User: How does a binder grip a largely nonpolar patch with an acidic side chain set into it? The target is a GNAT family acetyltransferase from Gammaproteobacteria, and the design is a 65-residue minibinder.

Target: MPYQPIFELTHNHTLELLALYRKQWWSTSRTLEQTQLCIENSTLCVGIVNEEQQLIGFARVLSDKVFKALIFDVIVDSDYQGQGISTLNLDCIKTHPSLARVQHFELYCLPDMFDFYRKQGFSDEVSGVKLMRLTNPILDNK

Starting binder: GLTPEEQVEYLDRTDSTDEELDEMLRELWQLVDETSSKAEKARYTKLAMRVFEIKYRKQEEAAQQ

Predicted starting complex, target first:
Amino acid sequence: MPYQPIFELTHNHTLELLALYRKQWWSTSRTLEQTQLCIENSTLCVGIVNEEQQLIGFARVLSDKVFKALIFDVIVDSDYQGQGISTLNLDCIKTHPSLARVQHFELYCLPDMFDFYRKQGFSDEVSGVKLMRLTNPILDNK
Amino acid sequence: GLTPEEQVEYLDRTDSTDEELDEMLRELWQLVDETSSKAEKARYTKLAMRVFEIKYRKQEEAAQQ
Repeated sequence: MPYQPIFELTHNHTLELLALYRKQWWSTSRTLEQTQLCIENSTLCVGIVNEEQQLIGFARVLSDKVFKALIFDVIVDSDYQGQGISTLNLDCIKTHPSLARVQHFELYCLPDMFDFYRKQGFSDEVSGVKLMRLTNPILDNK
Repeated sequence: GLTPEEQVEYLDRTDSTDEELDEMLRELWQLVDETSSKAEKARYTKLAMRVFEIKYRKQEEAAQQ
């Protein structure tokens, strides 16, 4: 595999990440400022780069480093899918020293991704815990 | 003791488990974090990539059984 993980994104990588976000149905409207802020405020970011040092995979983690690590924004460039890049990214997260004491790694996914994440050791058997969401009313101003 | 290169070679040629491979990855990422040398960071990152390739190969072999 000619790809390498990076744990710090350069400014150029941030621009490439923005382009990756804009291709995802759930993040097409992200701005550069929002992208910079989410990188800055994430406990760990893992990028995967090709031989030309271009960003082709990404994930980010929010964690208290004790109880939970929440994994967000798992992306693989469409031209590089099916080559184990998400698996490499998740393995980097699971083995990163900054998360060595975390009790649980958690993520959100659609049901069609269950088989993939189960192969990575994730389970949806979480004692009936469900997501509850409040949309911030300040930002819901029309 | 064994160098990181010798440890990875041992894991490659034996019946290593996913947990043993993950432990080696944790050690390699710790070494990347602790060293200030760009050359040593690159050395340990390349070793981590070899460990991932061993892990992927063994998982493929197991899936064919």

Reply: The binder's second helix places Trp29 against the target's Pro5, Phe7, Cys92, Thr95 and Pro97. Its third brings Met49 and Phe52 to target Leu88, and Lys55 to the acid, Asp91. All structures here are modelled, and binding effects are computed from them rather than measured. Each candidate is compared with the template, the best design so far.

User: What do D33E and E53D do?

Reply: Binder Asp33, in helix 2, has no steady partner, while Glu53, in helix 3, hydrogen-bonds to the backbone of target Met1. The pair is predicted to boost binding and enters the template. Asp53 keeps that bond, Glu33 grazes target His96 and Pro97, and binder Tyr56 reaches target Gly84, though Trp29 leaves Pro97. Neither mutation can be credited alone.

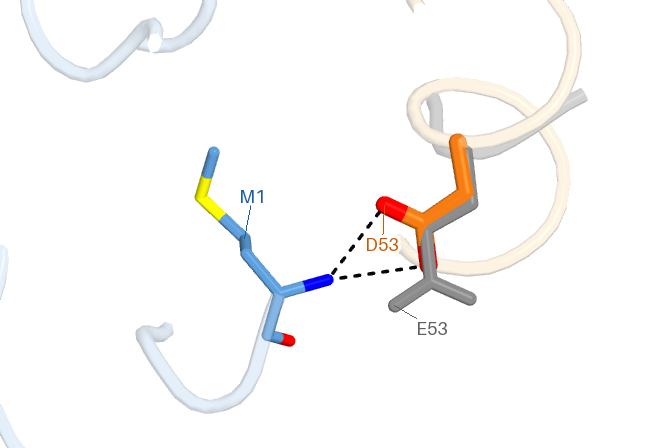
E53D beside target Met1, with the old side chain gray, the new one orange and the target blue. Throughout, dashed lines are the polar contacts of just the one model drawn; only those that persist from model to model count as bonds in the text.

User: What about K55R with Y56E?

Reply: In helix 3, Lys55 forms a salt bridge with target Asp91, and Tyr56 rests on target Gly84. This candidate is predicted to be deleterious. Arg55 preserves the bridge, but Glu56 only brushes target Met1. Losing the ring may be the cost, although the mutations aren't separated.

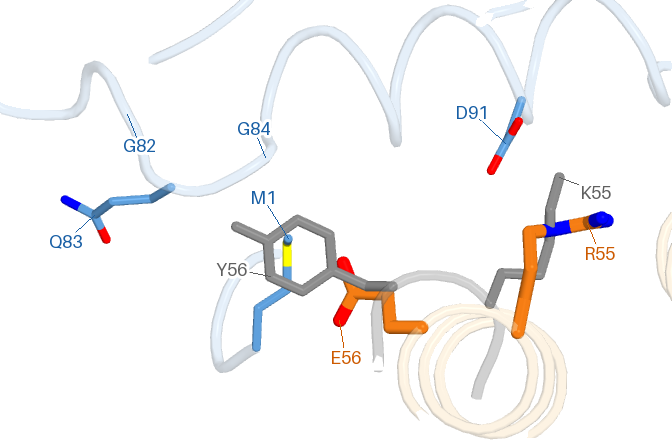
K55R and Y56E with target Met1, Gly84 and Asp91.

User: And F52Y?

Reply: Binder Phe52 lies against target Met1, Thr87, Leu88 and Asp91. Adding a hydroxyl is predicted to diminish binding. Tyrosine keeps those neighbours, while binder Tyr56 loses target Gly84. Perhaps the hydroxyl sheds water without gaining a hydrogen bond in return.

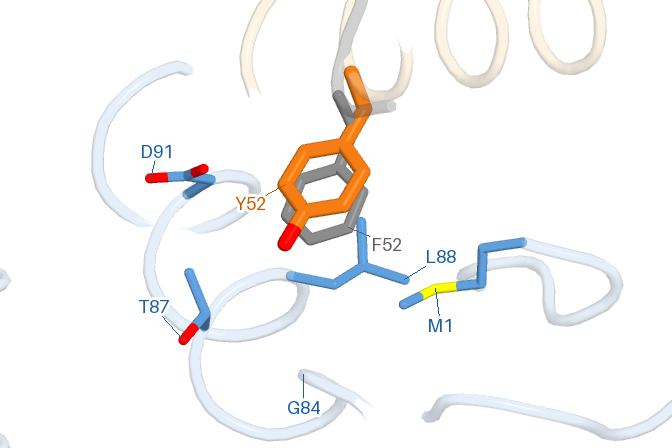
F52Y with target Met1, Thr87, Leu88 and Asp91.

User: How does K55E fare?

Reply: It reverses the charge paired with target Asp91. The effect is predicted to be neutral, and the template keeps lysine. Glu55 puts acid beside acid, so the salt bridge apparently contributes little, possibly because water screens it.

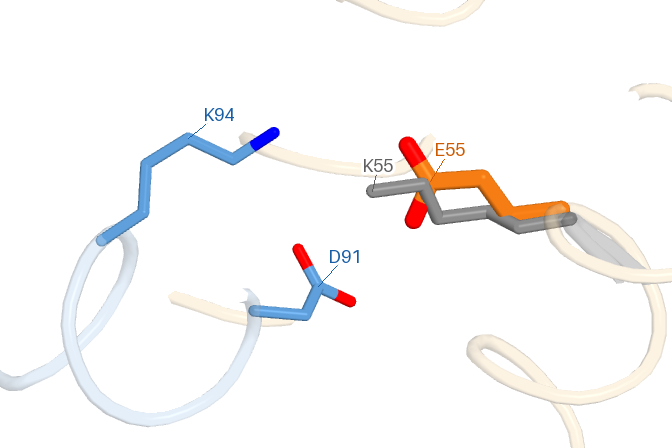
K55E with target Asp91 and Lys94.

User: What happens with W29Y and F52Y together?

Reply: Binder Trp29 covers target Pro5, Phe7, Cys92 and Thr95, hydrogen-bonding to the threonine, and Phe52 covers the area around target Leu88. Binding is predicted to diminish sharply. No reliable bound arrangement emerges, so new contacts can't be described. F52Y alone is less damaging, which suggests that losing tryptophan adds to the harm.

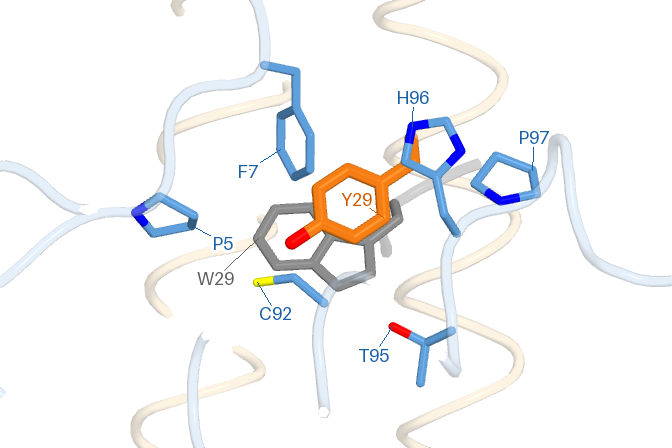
W29Y with target Pro5, Phe7, Cys92 and Thr95.

User: And Q59N?

Reply: Gln59, in helix 3, just skims target Thr87. Shortening it is predicted to leave binding essentially unchanged, and it isn't kept. Asn59 has no lasting contact, so that touch seems dispensable.

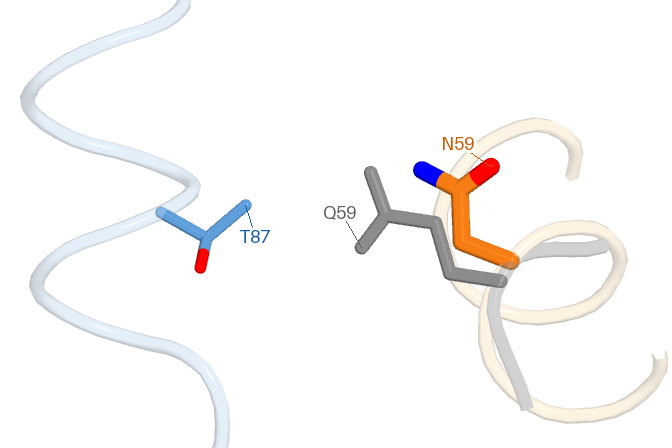
Q59N with target Thr87.

User: What about W29F with D53V?

Reply: Binder Trp29 fills the patch around target Phe7 and bonds to Thr95 there, while Asp53 bonds to the target's Met1 backbone. The combination is predicted to be strongly deleterious, and the binder's placement becomes uncertain. Neither new side chain can hydrogen-bond, and phenylalanine is smaller than tryptophan, so either mutation could be responsible.

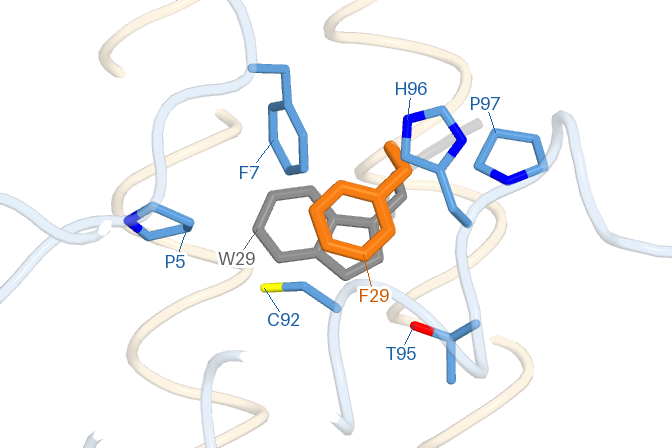
W29F with target Pro5, Phe7, Cys92 and Thr95.

User: How do Q30D and K55R fare?

Reply: Gln30, in helix 2, lightly touches target Pro97, and binder Lys55 pairs with target Asp91. These mutations are predicted to diminish binding. Asp30 sits closer against Pro97, Arg55 loses the bridge, and binder Phe52 shifts from target Met1 and Thr87 toward Cys92. A carboxylate may suit proline's nonpolar ring poorly, but the rearrangement could matter too.

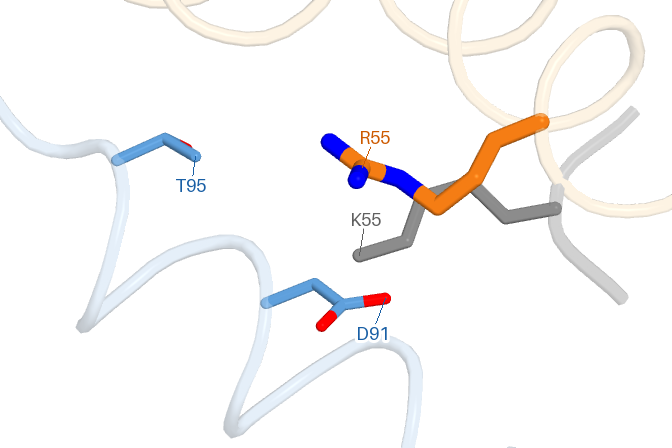
K55R with target Asp91 and Thr95.

User: What does F52M do?

Reply: It replaces the ring touching target Met1, Thr87, Leu88 and Asp91. This is predicted to be beneficial, and the candidate becomes the template. Met52 contacts target Leu88, Asp91 and Cys92. Binder Tyr56 now meets target Thr87 and hydrogen-bonds to Asp91, while Trp29 regains target Pro97. A flexible nonpolar chain plausibly fits better than either ring and leaves room for Tyr56.

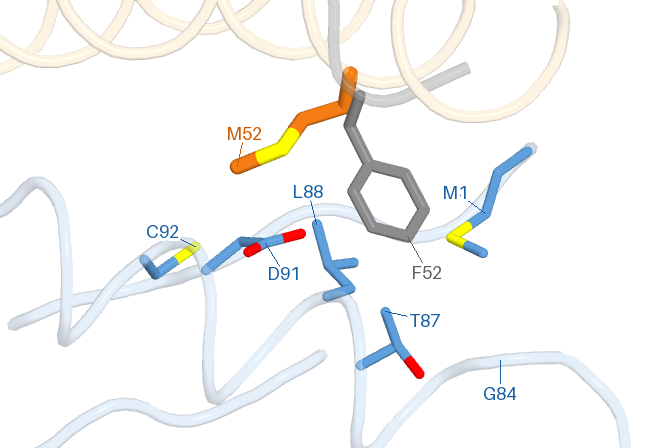
F52M with target Leu88, Asp91 and Cys92.

User: And P4L?

Reply: Pro4, in the binder's first helix, has no stable contact with the target. The mutation is predicted to be neutral and isn't carried forward. Leucine finds no partner either, as expected away from the interface.

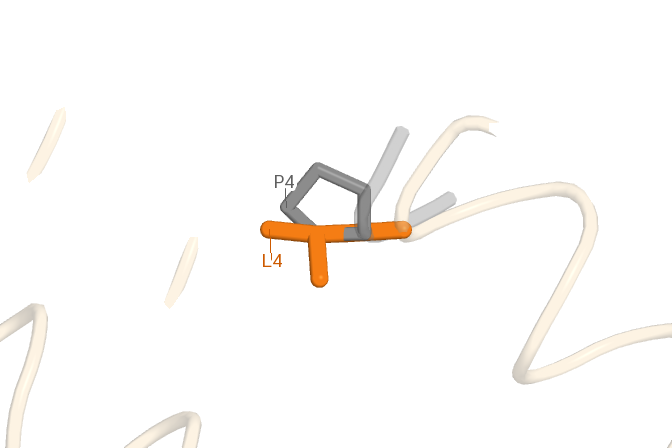
P4L, with no target residue near enough to draw.

User: What about L21H with Q30F?

Reply: Both lie in helix 2, where Leu21 has no steady target partner and Gln30 grazes target Pro97. Together they are predicted to boost binding, and both join the template. Phe30 settles against Pro97, while His21 stays out of contact. Aromatic rings pair well with proline, making that a plausible explanation, though no candidate isolates it.

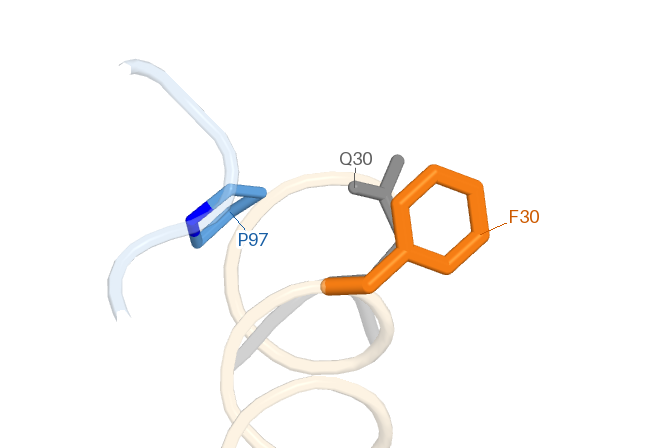
Q30F with target Pro97.

User: What happens with R26Y and M49F?

Reply: Arg26, in helix 2, leans on target Thr95, and binder Met49 nestles among target Met1, Gln4, Pro5 and Leu88. The pair is predicted to diminish binding greatly, leaving no trustworthy model of the complex. A rigid ring might crowd the methionine's niche, but there are no contacts to confirm this.

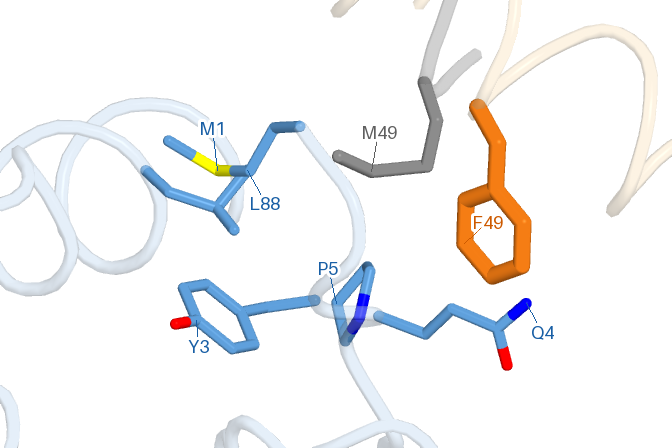
M49F with target Met1, Gln4, Pro5 and Leu88.

User: And Y56H?

Reply: Binder Tyr56 spans target Met1, Thr87 and Asp91, with a hydrogen bond to the acid. Histidine is predicted to be highly deleterious. It holds no steady contact, binder Met49 loses target Gln4, and Asp53 loses its bond to target Met1. The shorter side chain probably can't reach across this surface, loosening its neighbours as well.

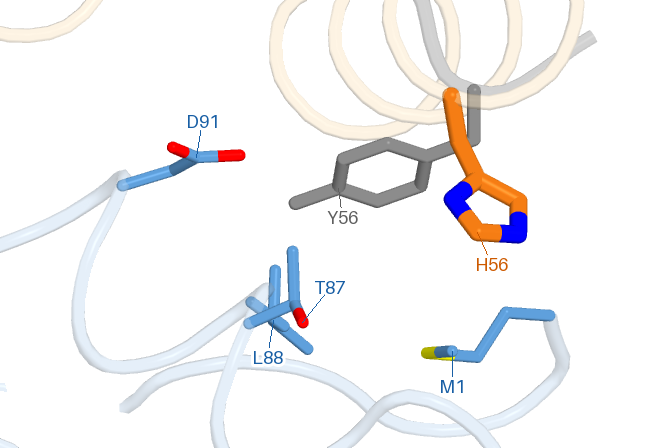
Y56H with target Met1, Thr87 and Asp91.

User: How does F30M fare?

Reply: Binder Phe30 rests on target Pro97. The swap is predicted to be neutral, so phenylalanine stays. Methionine covers the same proline, suggesting that nonpolar surface matters more here than aromaticity.

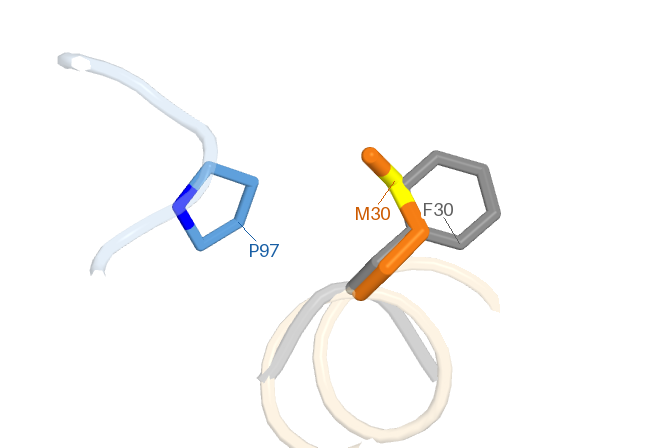
F30M with target Pro97.

User: What about T45H with Y56F?

Reply: Thr45, in helix 3, brushes target Gln4 and Pro5, while binder Tyr56 bonds to target Asp91 and touches Met1 and Thr87. This candidate is predicted to diminish binding severely. His45 gains a hydrogen bond to the target's Pro5 backbone, but Phe56 merely skims target Gly84, and binder Met49 loses target Met1 and Leu88. The missing hydroxyl is a likely cause, consistent with Y56H, although His45 may also displace the helix.

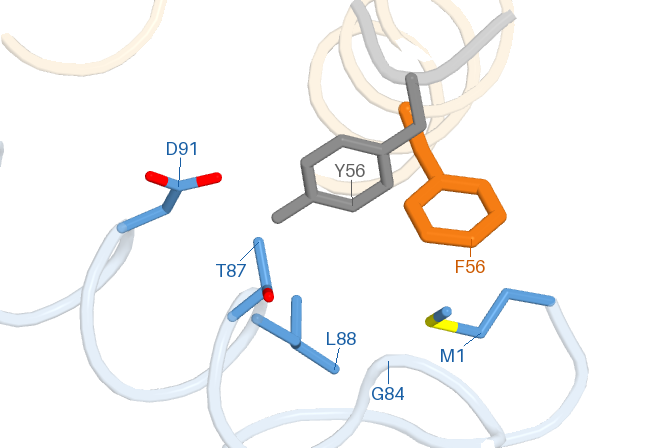
Y56F with target Met1, Gly84, Thr87 and Asp91.

User: And M52R with K55R?

Reply: Binder Met52 contacts target Leu88, Asp91 and Cys92, and Lys55 bridges to that acid. Two arginines are predicted to be strongly deleterious. Arg52 forms its own bridge to Asp91 but loses Cys92, and Arg55 disengages. Binder Met49, Asp53 and Tyr56 all lose contacts too. The new ion pair probably can't repay placing charge in a nonpolar spot, though K55R may share the blame.

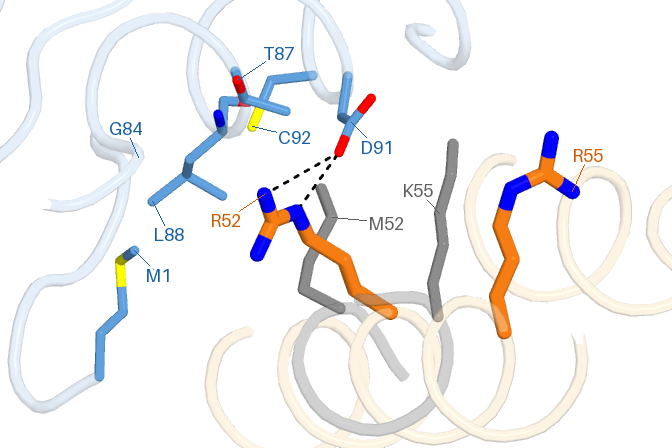
M52R and K55R with target Leu88, Asp91 and Cys92.

User: Which design comes out best?

Reply: The template carrying L21H, Q30F, D33E, F52M and E53D. It is predicted to bind far better than the starting design, and its interface is modelled with confidence.

Final binder: GLTPEEQVEYLDRTDSTDEEHDEMLRELWFLVEETSSKAEKARYTKLAMRVMDIKYRKQEEAAQQ

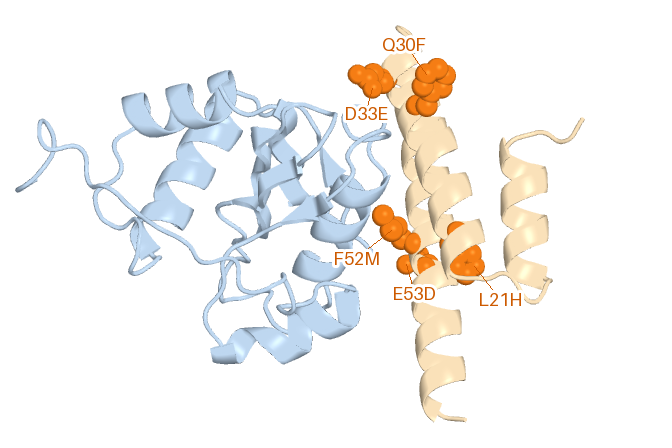
The whole final complex, with the target pale blue, the binder pale orange and side chains that differ from the start as orange spheres.

User: So what does this target want from a binder?

Reply: The predictions favor close nonpolar packing secured by well-placed hydrogen bonds. The clearest cases on the binder are flexible Met52 against target Leu88 and Cys92, and Tyr56 reaching target Asp91. They also favor keeping Trp29 over target Phe7 and Thr95, Met49 between target Pro5 and Leu88, and phenylalanine or methionine at position 30 against target Pro97, although that evidence comes mostly from paired mutations. Binder Asp53 supplies a bond to the target's Met1 backbone, while the charge at position 55 seems to matter little.

The predictions argue against tyrosine at binder position 52 and against replacing Tyr56. Less certainly, they disfavor smaller rings at 29, a ring at 49, an acid at 30, and arginine at 52 or 55. A salt bridge to target Asp91 appears to be no substitute for packing around it.